# Reading a minibinder's interface with PilX, mutant by mutant

The target is the N-terminal domain-containing type 4 fimbrial biogenesis protein PilX from a Deltaproteobacteria bacterium: MTAIGLLSIVLLGTAVGADRATRFTEYSKTAATALTLVQDESEQLMAAAAGSAALAAGAHGDASNPITSTGAAGGTYTRTWTVTSNSPTAGLLSINVQVAWNLYGSDYNVNQVVIRCTSAC

The starting design is a 92-residue minibinder: LNHILIETIKEIKELRGKSPKEIRITLKKIKATIKKNAGEPADKGIINEVMQELVKLYLIIEERKREGKEDPEELEEVLRLIKEIGDILMDL

Here is the predicted structure of the unmutated complex.
Amino acid sequence: MTAIGLLSIVLLGTAVGADRATRFTEYSKTAATALTLVQDESEQLMAAAAGSAALAAGAHGDASNPITSTGAAGGTYTRTWTVTSNSPTAGLLSINVQVAWNLYGSDYNVNQVVIRCTSAC
Amino acid sequence: LNHILIETIKEIKELRGKSPKEIRITLKKIKATIKKNAGEPADKGIINEVMQELVKLYLIIEERKREGKEDPEELEEVLRLIKEIGDILMDL
Repeated sequence: MTAIGLLSIVLLGTAVGADRATRFTEYSKTAATALTLVQDESEQLMAAAAGSAALAAGAHGDASNPITSTGAAGGTYTRTWTVTSNSPTAGLLSINVQVAWNLYGSDYNVNQVVIRCTSAC
Repeated sequence: LNHILIETIKEIKELRGKSPKEIRITLKKIKATIKKNAGEPADKGIINEVMQELVKLYLIIEERKREGKEDPEELEEVLRLIKEIGDILMDL
């Protein structure tokens, strides 16, 4: 279910002209985008075939970083993930997906940890 | 302040399924507590975690508003409180 991701895209499109602008409103737009990007990568990694290069232990990142809100090159978000094998226990992968961005001179990030079987459960 | 913010993270997570009245009451309490203690130092990582949980709640409340099953004015007041708390956090 990706309702949070779809909701974030719709929210960004509808909120821009209607709300009184605040610093938190701008943070919310960028954080919602970042959460969508995190969720998109998490879903791809959960669905990836066992043995895929993206699931190898260690650090990974989008080839096109920095990416746009849709994952294309030329944006402002940096998406990375770290795969830890045999975590939390043997036979599992622990994957921490992060998206980082800069807003008003400050660095922000969101993270999501997902756990899947290394192969078939 | 950090202790208060850590507890706030837990409280916000628990609000996701509650009625607009319950959410509003809790958010008013959270707002008042954070304002009262705003002069104390706070860890930026914890502040950011609270802000992230507020964004998640905001998105859930916006979806509830689109579903049309609840009073839209009550949900709008919840959204306003979320934004007010967020602005306070941005200034910490």

The site combines a helical face of the target, including Thr22, Arg23, Phe24, Tyr27 and Ser28, with a strand running from Asp107 to Asn111. The binder meets it with helices 3 and 4. Every structure and binding effect described here is computed, and none is measured. Each mutant is built on, and compared with, the working design, meaning the best one so far.

## M90Y

Can tyrosine stand in for methionine on helix 4? The mutant ranks worse. The binder's Met90 lies against the target's Arg23, Phe24 and Tyr27, and its backbone hydrogen-bonds to Arg23. With Tyr90, no reliable complex emerges, perhaps because a rigid ring cannot follow this surface as a flexible chain does.

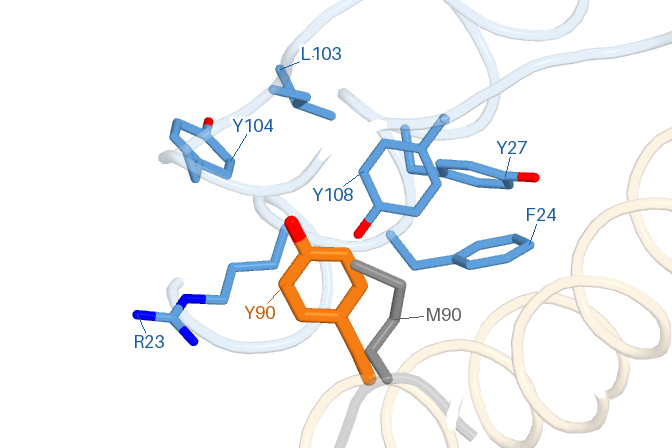
M90Y beside target Arg23, Phe24 and Tyr27, with the old side chain gray, the new one orange and target residues blue. These views use one predicted model apiece and draw its polar contacts as dashes; the discussion ignores those that don't recur across predictions.

## L54I/M90V

What about branched side chains on both helices? The pair ranks far worse, and its placement is uncertain. Leu54 and Met90 both touch the target's Phe24. Isoleucine and valine branch close to the backbone and may fit it poorly, though either mutation could be responsible.

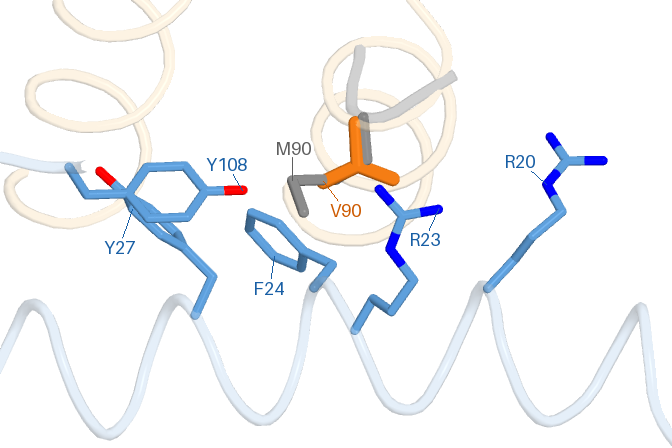
M90V with target Arg23, Phe24 and Tyr27.

## E63R/G86F

How do a charge reversal and a new ring fare? The calculation strongly disfavors them and finds no dependable pose. Glu63 on helix 3 has no lasting target contact, while Gly86 on helix 4 grazes the target's Phe24. Crowding there is plausible, but the mutations are not tested separately.

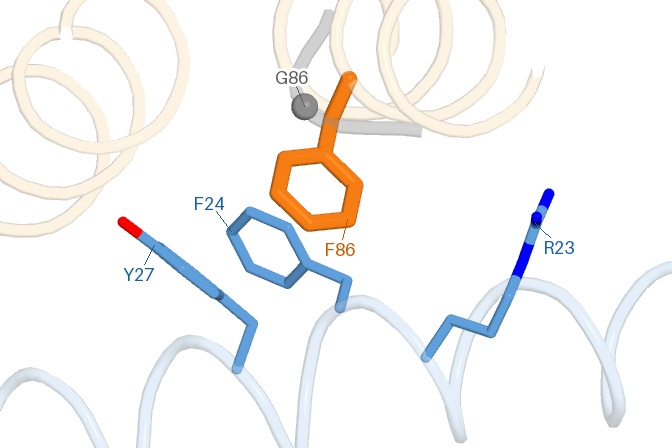
G86F with target Arg23, Phe24 and Tyr27.

## K56A

Does trimming a lysine on helix 3 matter? The ranking hardly moves. The pose shifts, but neither Lys56 nor Ala56 steadily touches the target. The working design stays as it is.

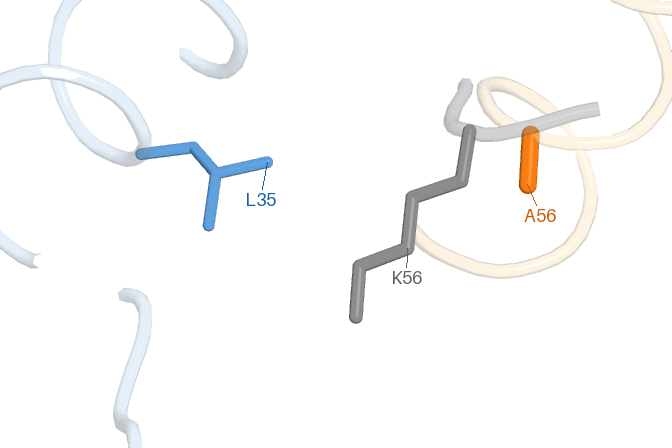
K56A near target Leu35.

## M51T/D87Y

What if helix 3 takes a threonine and helix 4 a tyrosine? Predicted binding is much worse, with no trustworthy pose. Met51 covers the target's Phe24 and Tyr27, and Asp87 hydrogen-bonds to Thr22 and the backbone of Phe24. Threonine probably lacks the reach for the first job and tyrosine the geometry for the second, and either loss might suffice.

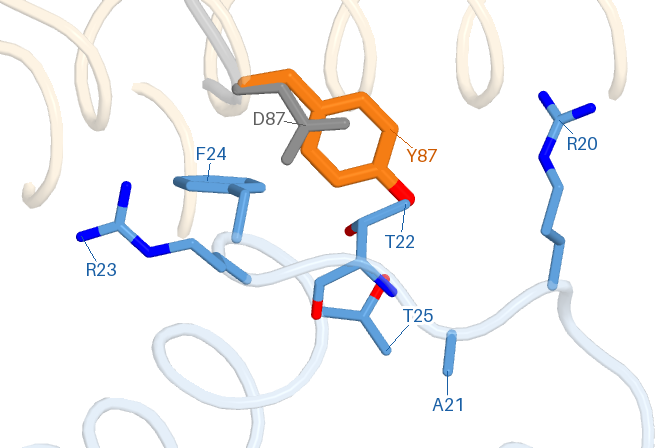
D87Y laid onto the earlier pose, with target Thr22, Arg23 and Phe24.

## Q52F/I82T

Can one helix gain a hydrophobic residue while the other loses one? This mutant is predicted to bind worse. Gln52 hydrogen-bonds to the backbone of the target's Asn109 and rests on Val110, whereas Phe52 cannot form that bond and only brushes Tyr27, Leu35 and Val110. Thr82 gives up Ile82's faint contact with Phe24. In the shifted pose, Asp87 gains a bond to Arg23's backbone, evidently too little to compensate.

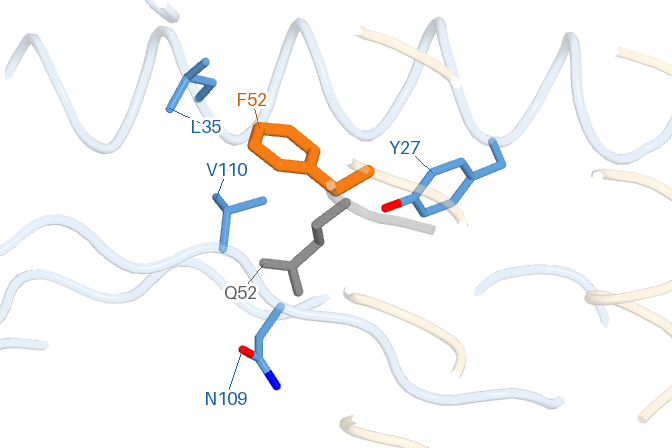
Q52F with target Tyr27, Leu35, Asn109 and Val110.

## R66D

What does turning a positive charge negative on helix 3 do? The calculation is indifferent. Neither Arg66 nor Asp66 keeps contact with the target, which probably explains why. The mutation is not kept.

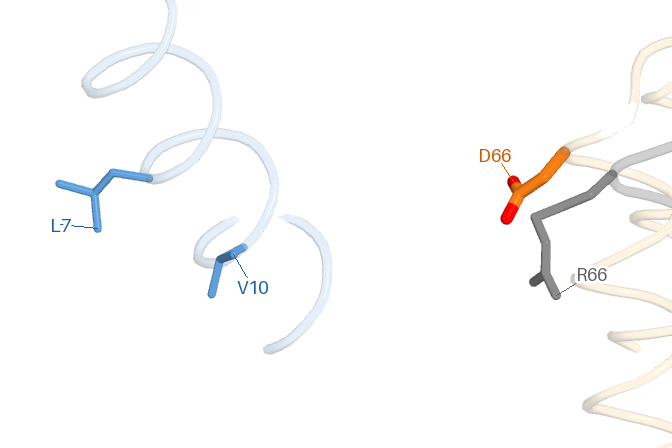
R66D near target Leu7 and Val10.

## D87K/M90Q

How does helix 4 take a lysine and a glutamine? Together they are expected to hurt badly, and the binder finds no clear placement. Lysine cannot accept hydrogen bonds as Asp87 can near the target's Thr22 and Phe24, and glutamine brings a polar tip to Met90's place beside Phe24 and Tyr27. Both are plausible causes.

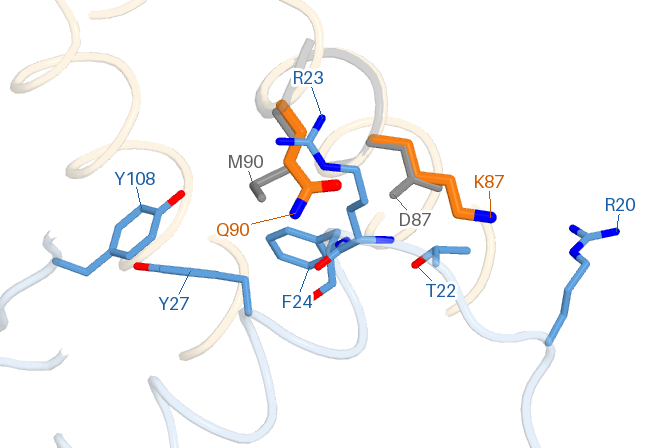
D87K/M90Q laid onto the earlier pose, with target Thr22, Arg23, Phe24 and Tyr27.

## V55F

What happens when a valine on helix 3 becomes phenylalanine? The mutant ranks far better and becomes the working design. Val55 touches the target's Phe24, Tyr27 and Ser28. Phe55 leaves Phe24, keeps the other two and reaches Ala31 and Ala32, whose small side chains probably leave room for a ring. The pose also shifts, so that the binder's Asn48 hydrogen-bonds to the backbone and side chain of Asn109, and Tyr58 settles against Phe24.

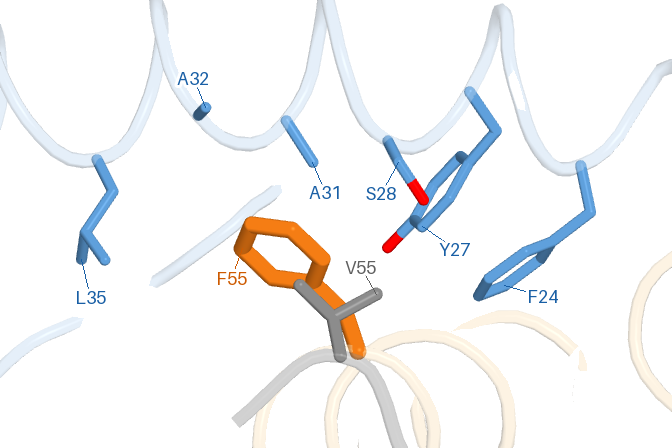
V55F with target Tyr27, Ser28, Ala31 and Ala32.

## Q52K/Y58F

What follows from adding a charge and removing a hydroxyl on helix 3? The mutant ranks much worse and has no convincing pose. Gln52 now hydrogen-bonds to both backbone and side chain of the target's Asn109, a pattern lysine may not reproduce. Phe58 keeps the ring that meets Phe24, but its share of the outcome is unknown.

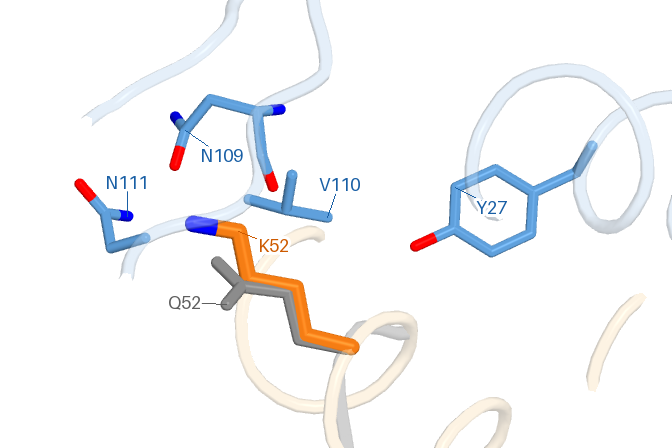
Q52K laid onto the earlier pose, with target Asn109 and Val110.

## Q52D/K65L

And aspartate at 52, with leucine at 65? The calculation disfavors this pair. The binder adopts a different pose, in which Asp52 leaves the target's Asn109 for a salt bridge with Arg23 and hydrogen bonds to Tyr27 and Tyr108. Position 65 stays out of steady contact. New polar contacts need not help when they replace the existing arrangement.

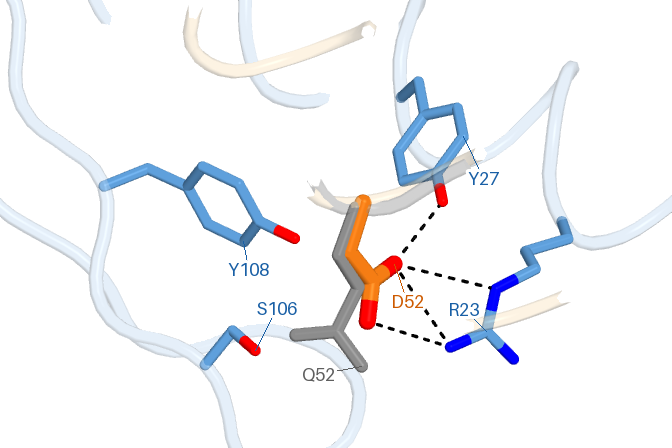
Q52D with target Arg23, Tyr27 and Tyr108, the old binder laid onto the new pose.

## N48M

Can methionine replace an asparagine on helix 3? Predicted binding becomes far worse. Met48 touches the target's Tyr108 and Asn109 but lacks Asn48's hydrogen bonds to Asn109. Nearby, Met51 loses contact with Tyr108 and Gln52 with Val110. The amide seems to hold this part of the binder against the strand.

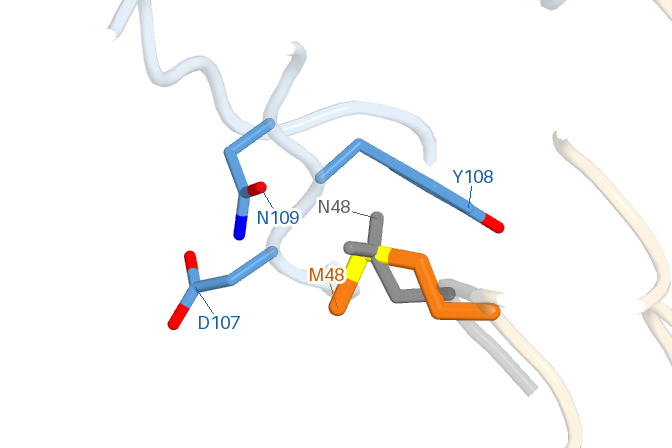
N48M with target Asp107, Tyr108 and Asn109.

## Q52R/D91N

What about arginine at 52 and asparagine at 91? The mutant ranks about level and is not carried forward. Arg52 preserves Gln52's contacts with the target's Asn109 and Val110, and Asn91 replaces a salt bridge to Arg23 with a hydrogen bond. Asn48 switches from Asn109 to the backbone of Asp107. The strand remains hydrogen-bonded, which may explain the tolerance.

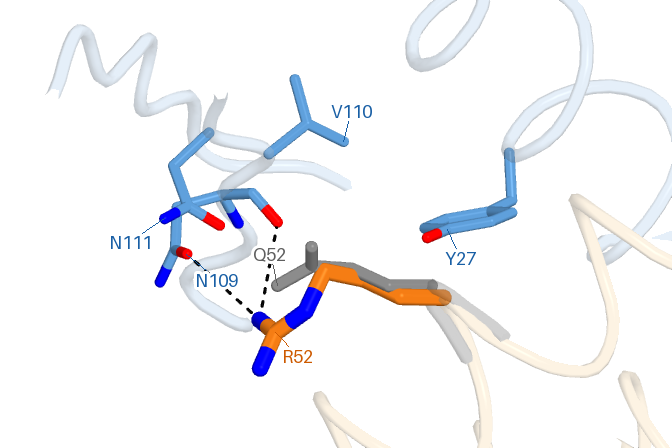
Q52R with target Asn109, Val110 and Asn111.

## Y58T

Does it matter if tyrosine shrinks to threonine? Predicted binding is essentially unchanged. Thr58 only skims the target's Phe24, and the binder's Phe55 loses contact with Tyr27. A ring at 58 appears dispensable, although the working design keeps Tyr58.

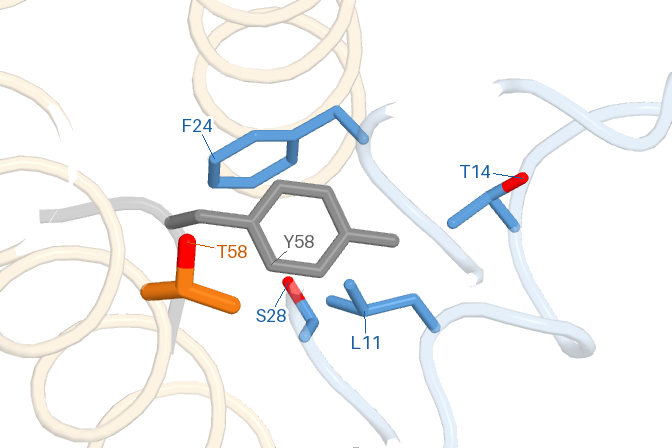
Y58T with target Phe24 and Ser28.

## L54F

What does a ring do at position 54? It leaves the ranking much as it was. Phe54 leans on the target's Phe24 just as Leu54 does, so the added bulk finds no new partner. Leucine stays.

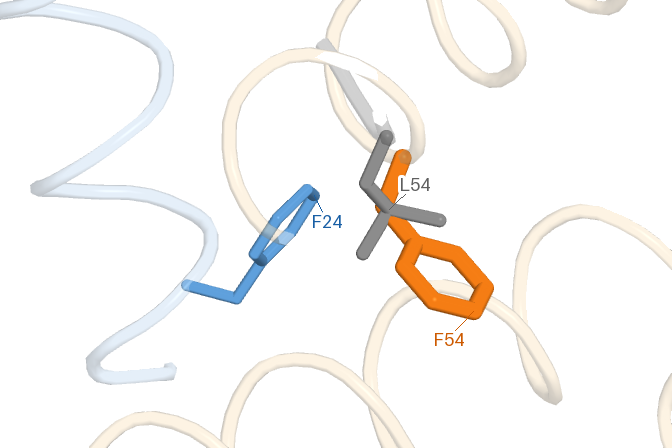
L54F with target Phe24.

## E62K/M90R

How does positive charge on both helices fare? It is strongly disfavored, leaving the pose unresolved. Glu62 has no steady target contact, but Met90 now nestles among the target's Arg23, Phe24, Tyr27 and Tyr104. Arginine would bring charge among aromatic rings and close to another arginine, making it the likelier, though unproven, cause.

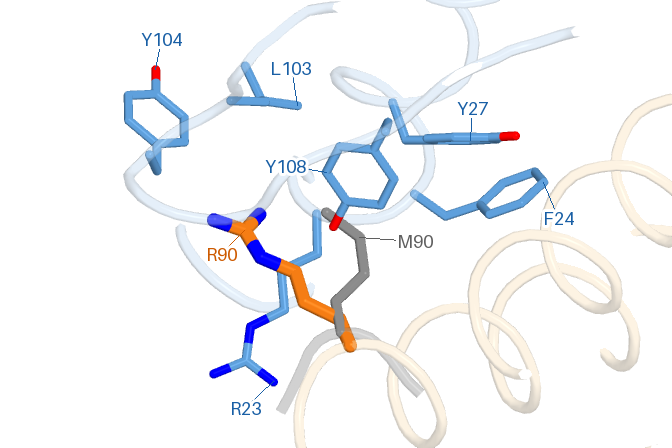
M90R with target Arg23, Phe24, Tyr27 and Tyr104.

## Y58K/D91G

What of lysine at 58 with glycine at 91? The pair is predicted to bind better, and both mutations enter the working design. Lys58 lies against the target's Ser28, where Tyr58 touched Phe24, and Gly91 gives up the salt bridge to Arg23. That bridge is evidently not essential, but the contacts do not explain the gain or say which mutation provides it.

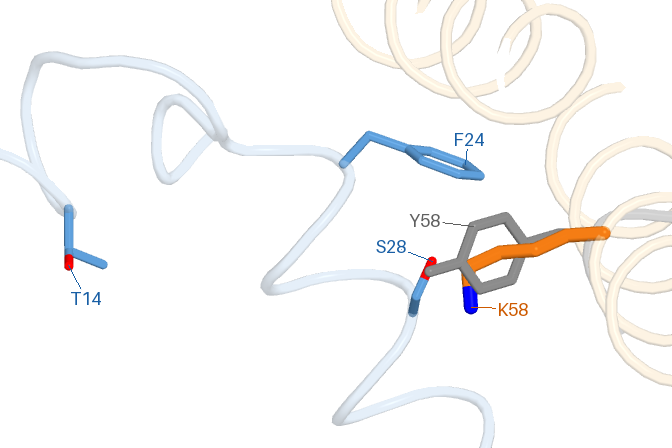
Y58K with target Thr14, Phe24 and Ser28.

## M51W

Can tryptophan take methionine's place on helix 3? The mutant ranks far worse, and no credible complex forms. Met51 fits among the target's Phe24, Tyr27 and Tyr108. A broad, rigid indole is probably too large for a space that a slender chain occupies well.

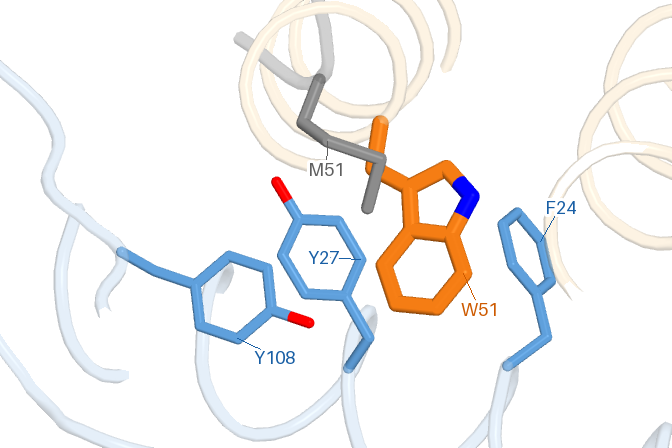
M51W with target Phe24, Tyr27 and Tyr108.

## K83A/L89V

What do two smaller side chains on helix 4 do? They are expected to help, and both join the working design. Ala83 touches the target's Phe24 as Lys83 did, while position 89 has no steady contact either way. Lys58 gains contact with Phe24 and Asn48 loses it with Tyr108. A subtle resettling may be responsible, and neither mutation can be credited alone.

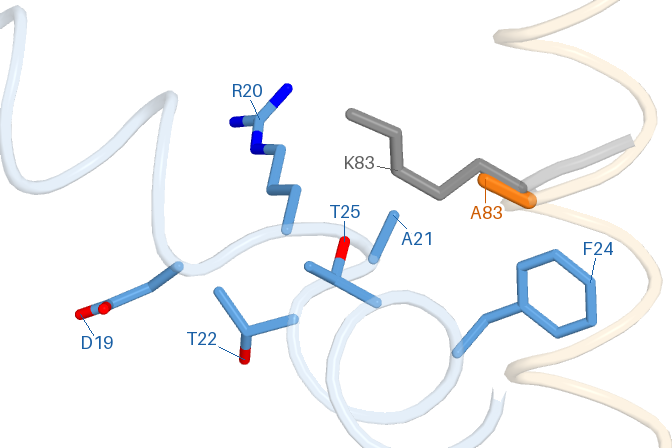
K83A with target Ala21, Thr22 and Phe24.

## The resulting design

The best design overall carries V55F/Y58K/K83A/L89V/D91G: LNHILIETIKEIKELRGKSPKEIRITLKKIKATIKKNAGEPADKGIINEVMQELFKLKLIIEERKREGKEDPEELEEVLRLIAEIGDIVMGL

It ranks far better than the start, and its interface is predicted with confidence.

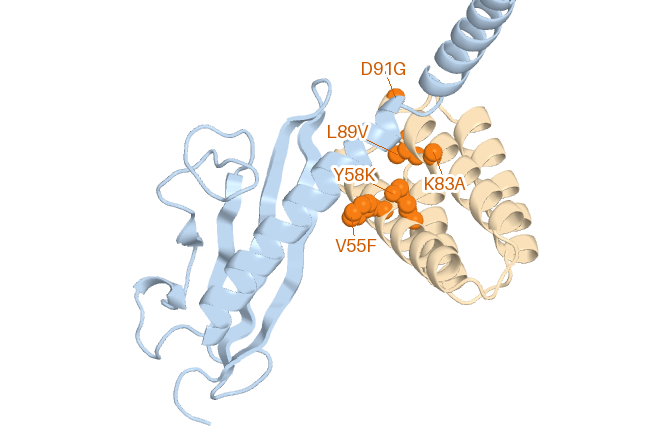
The final complex, with the target pale blue, the binder pale orange and side chains that differ from the start as orange spheres.

## What this target wants

The predictions favor hydrophobic cover over the target's Phe24 and Tyr27. The binder's Met51 and Met90 supply it with flexible chains, and Leu54, Lys58, Ile82 and Ala83 also border Phe24. Phenylalanine at 55, reaching Ala31 and Ala32, gives the clearest single gain. Bulk is position-specific, however: tryptophan at 51 and tyrosine at 90 are disfavored, while phenylalanine at 54 is neutral.

At the edges, the calculation favors hydrogen bonding. Asn48 and Gln52 engage the strand at the target's Asn109, and methionine at 48 is strongly disfavored. Arginine appears acceptable at 52, whereas mutants with phenylalanine, lysine or aspartate there rank worse, each alongside a second mutation. Asp87 ends up bonded to the backbone of Ala21 and Phe24 and seems worth keeping, as does the small Gly86, though the evidence for both comes from paired mutations.

Positions 56, 58 and 66 look more forgiving, and the salt bridge from 91 is expendable. What the predictions discourage is replacing either interface methionine or giving up the hydrogen bonds to the strand.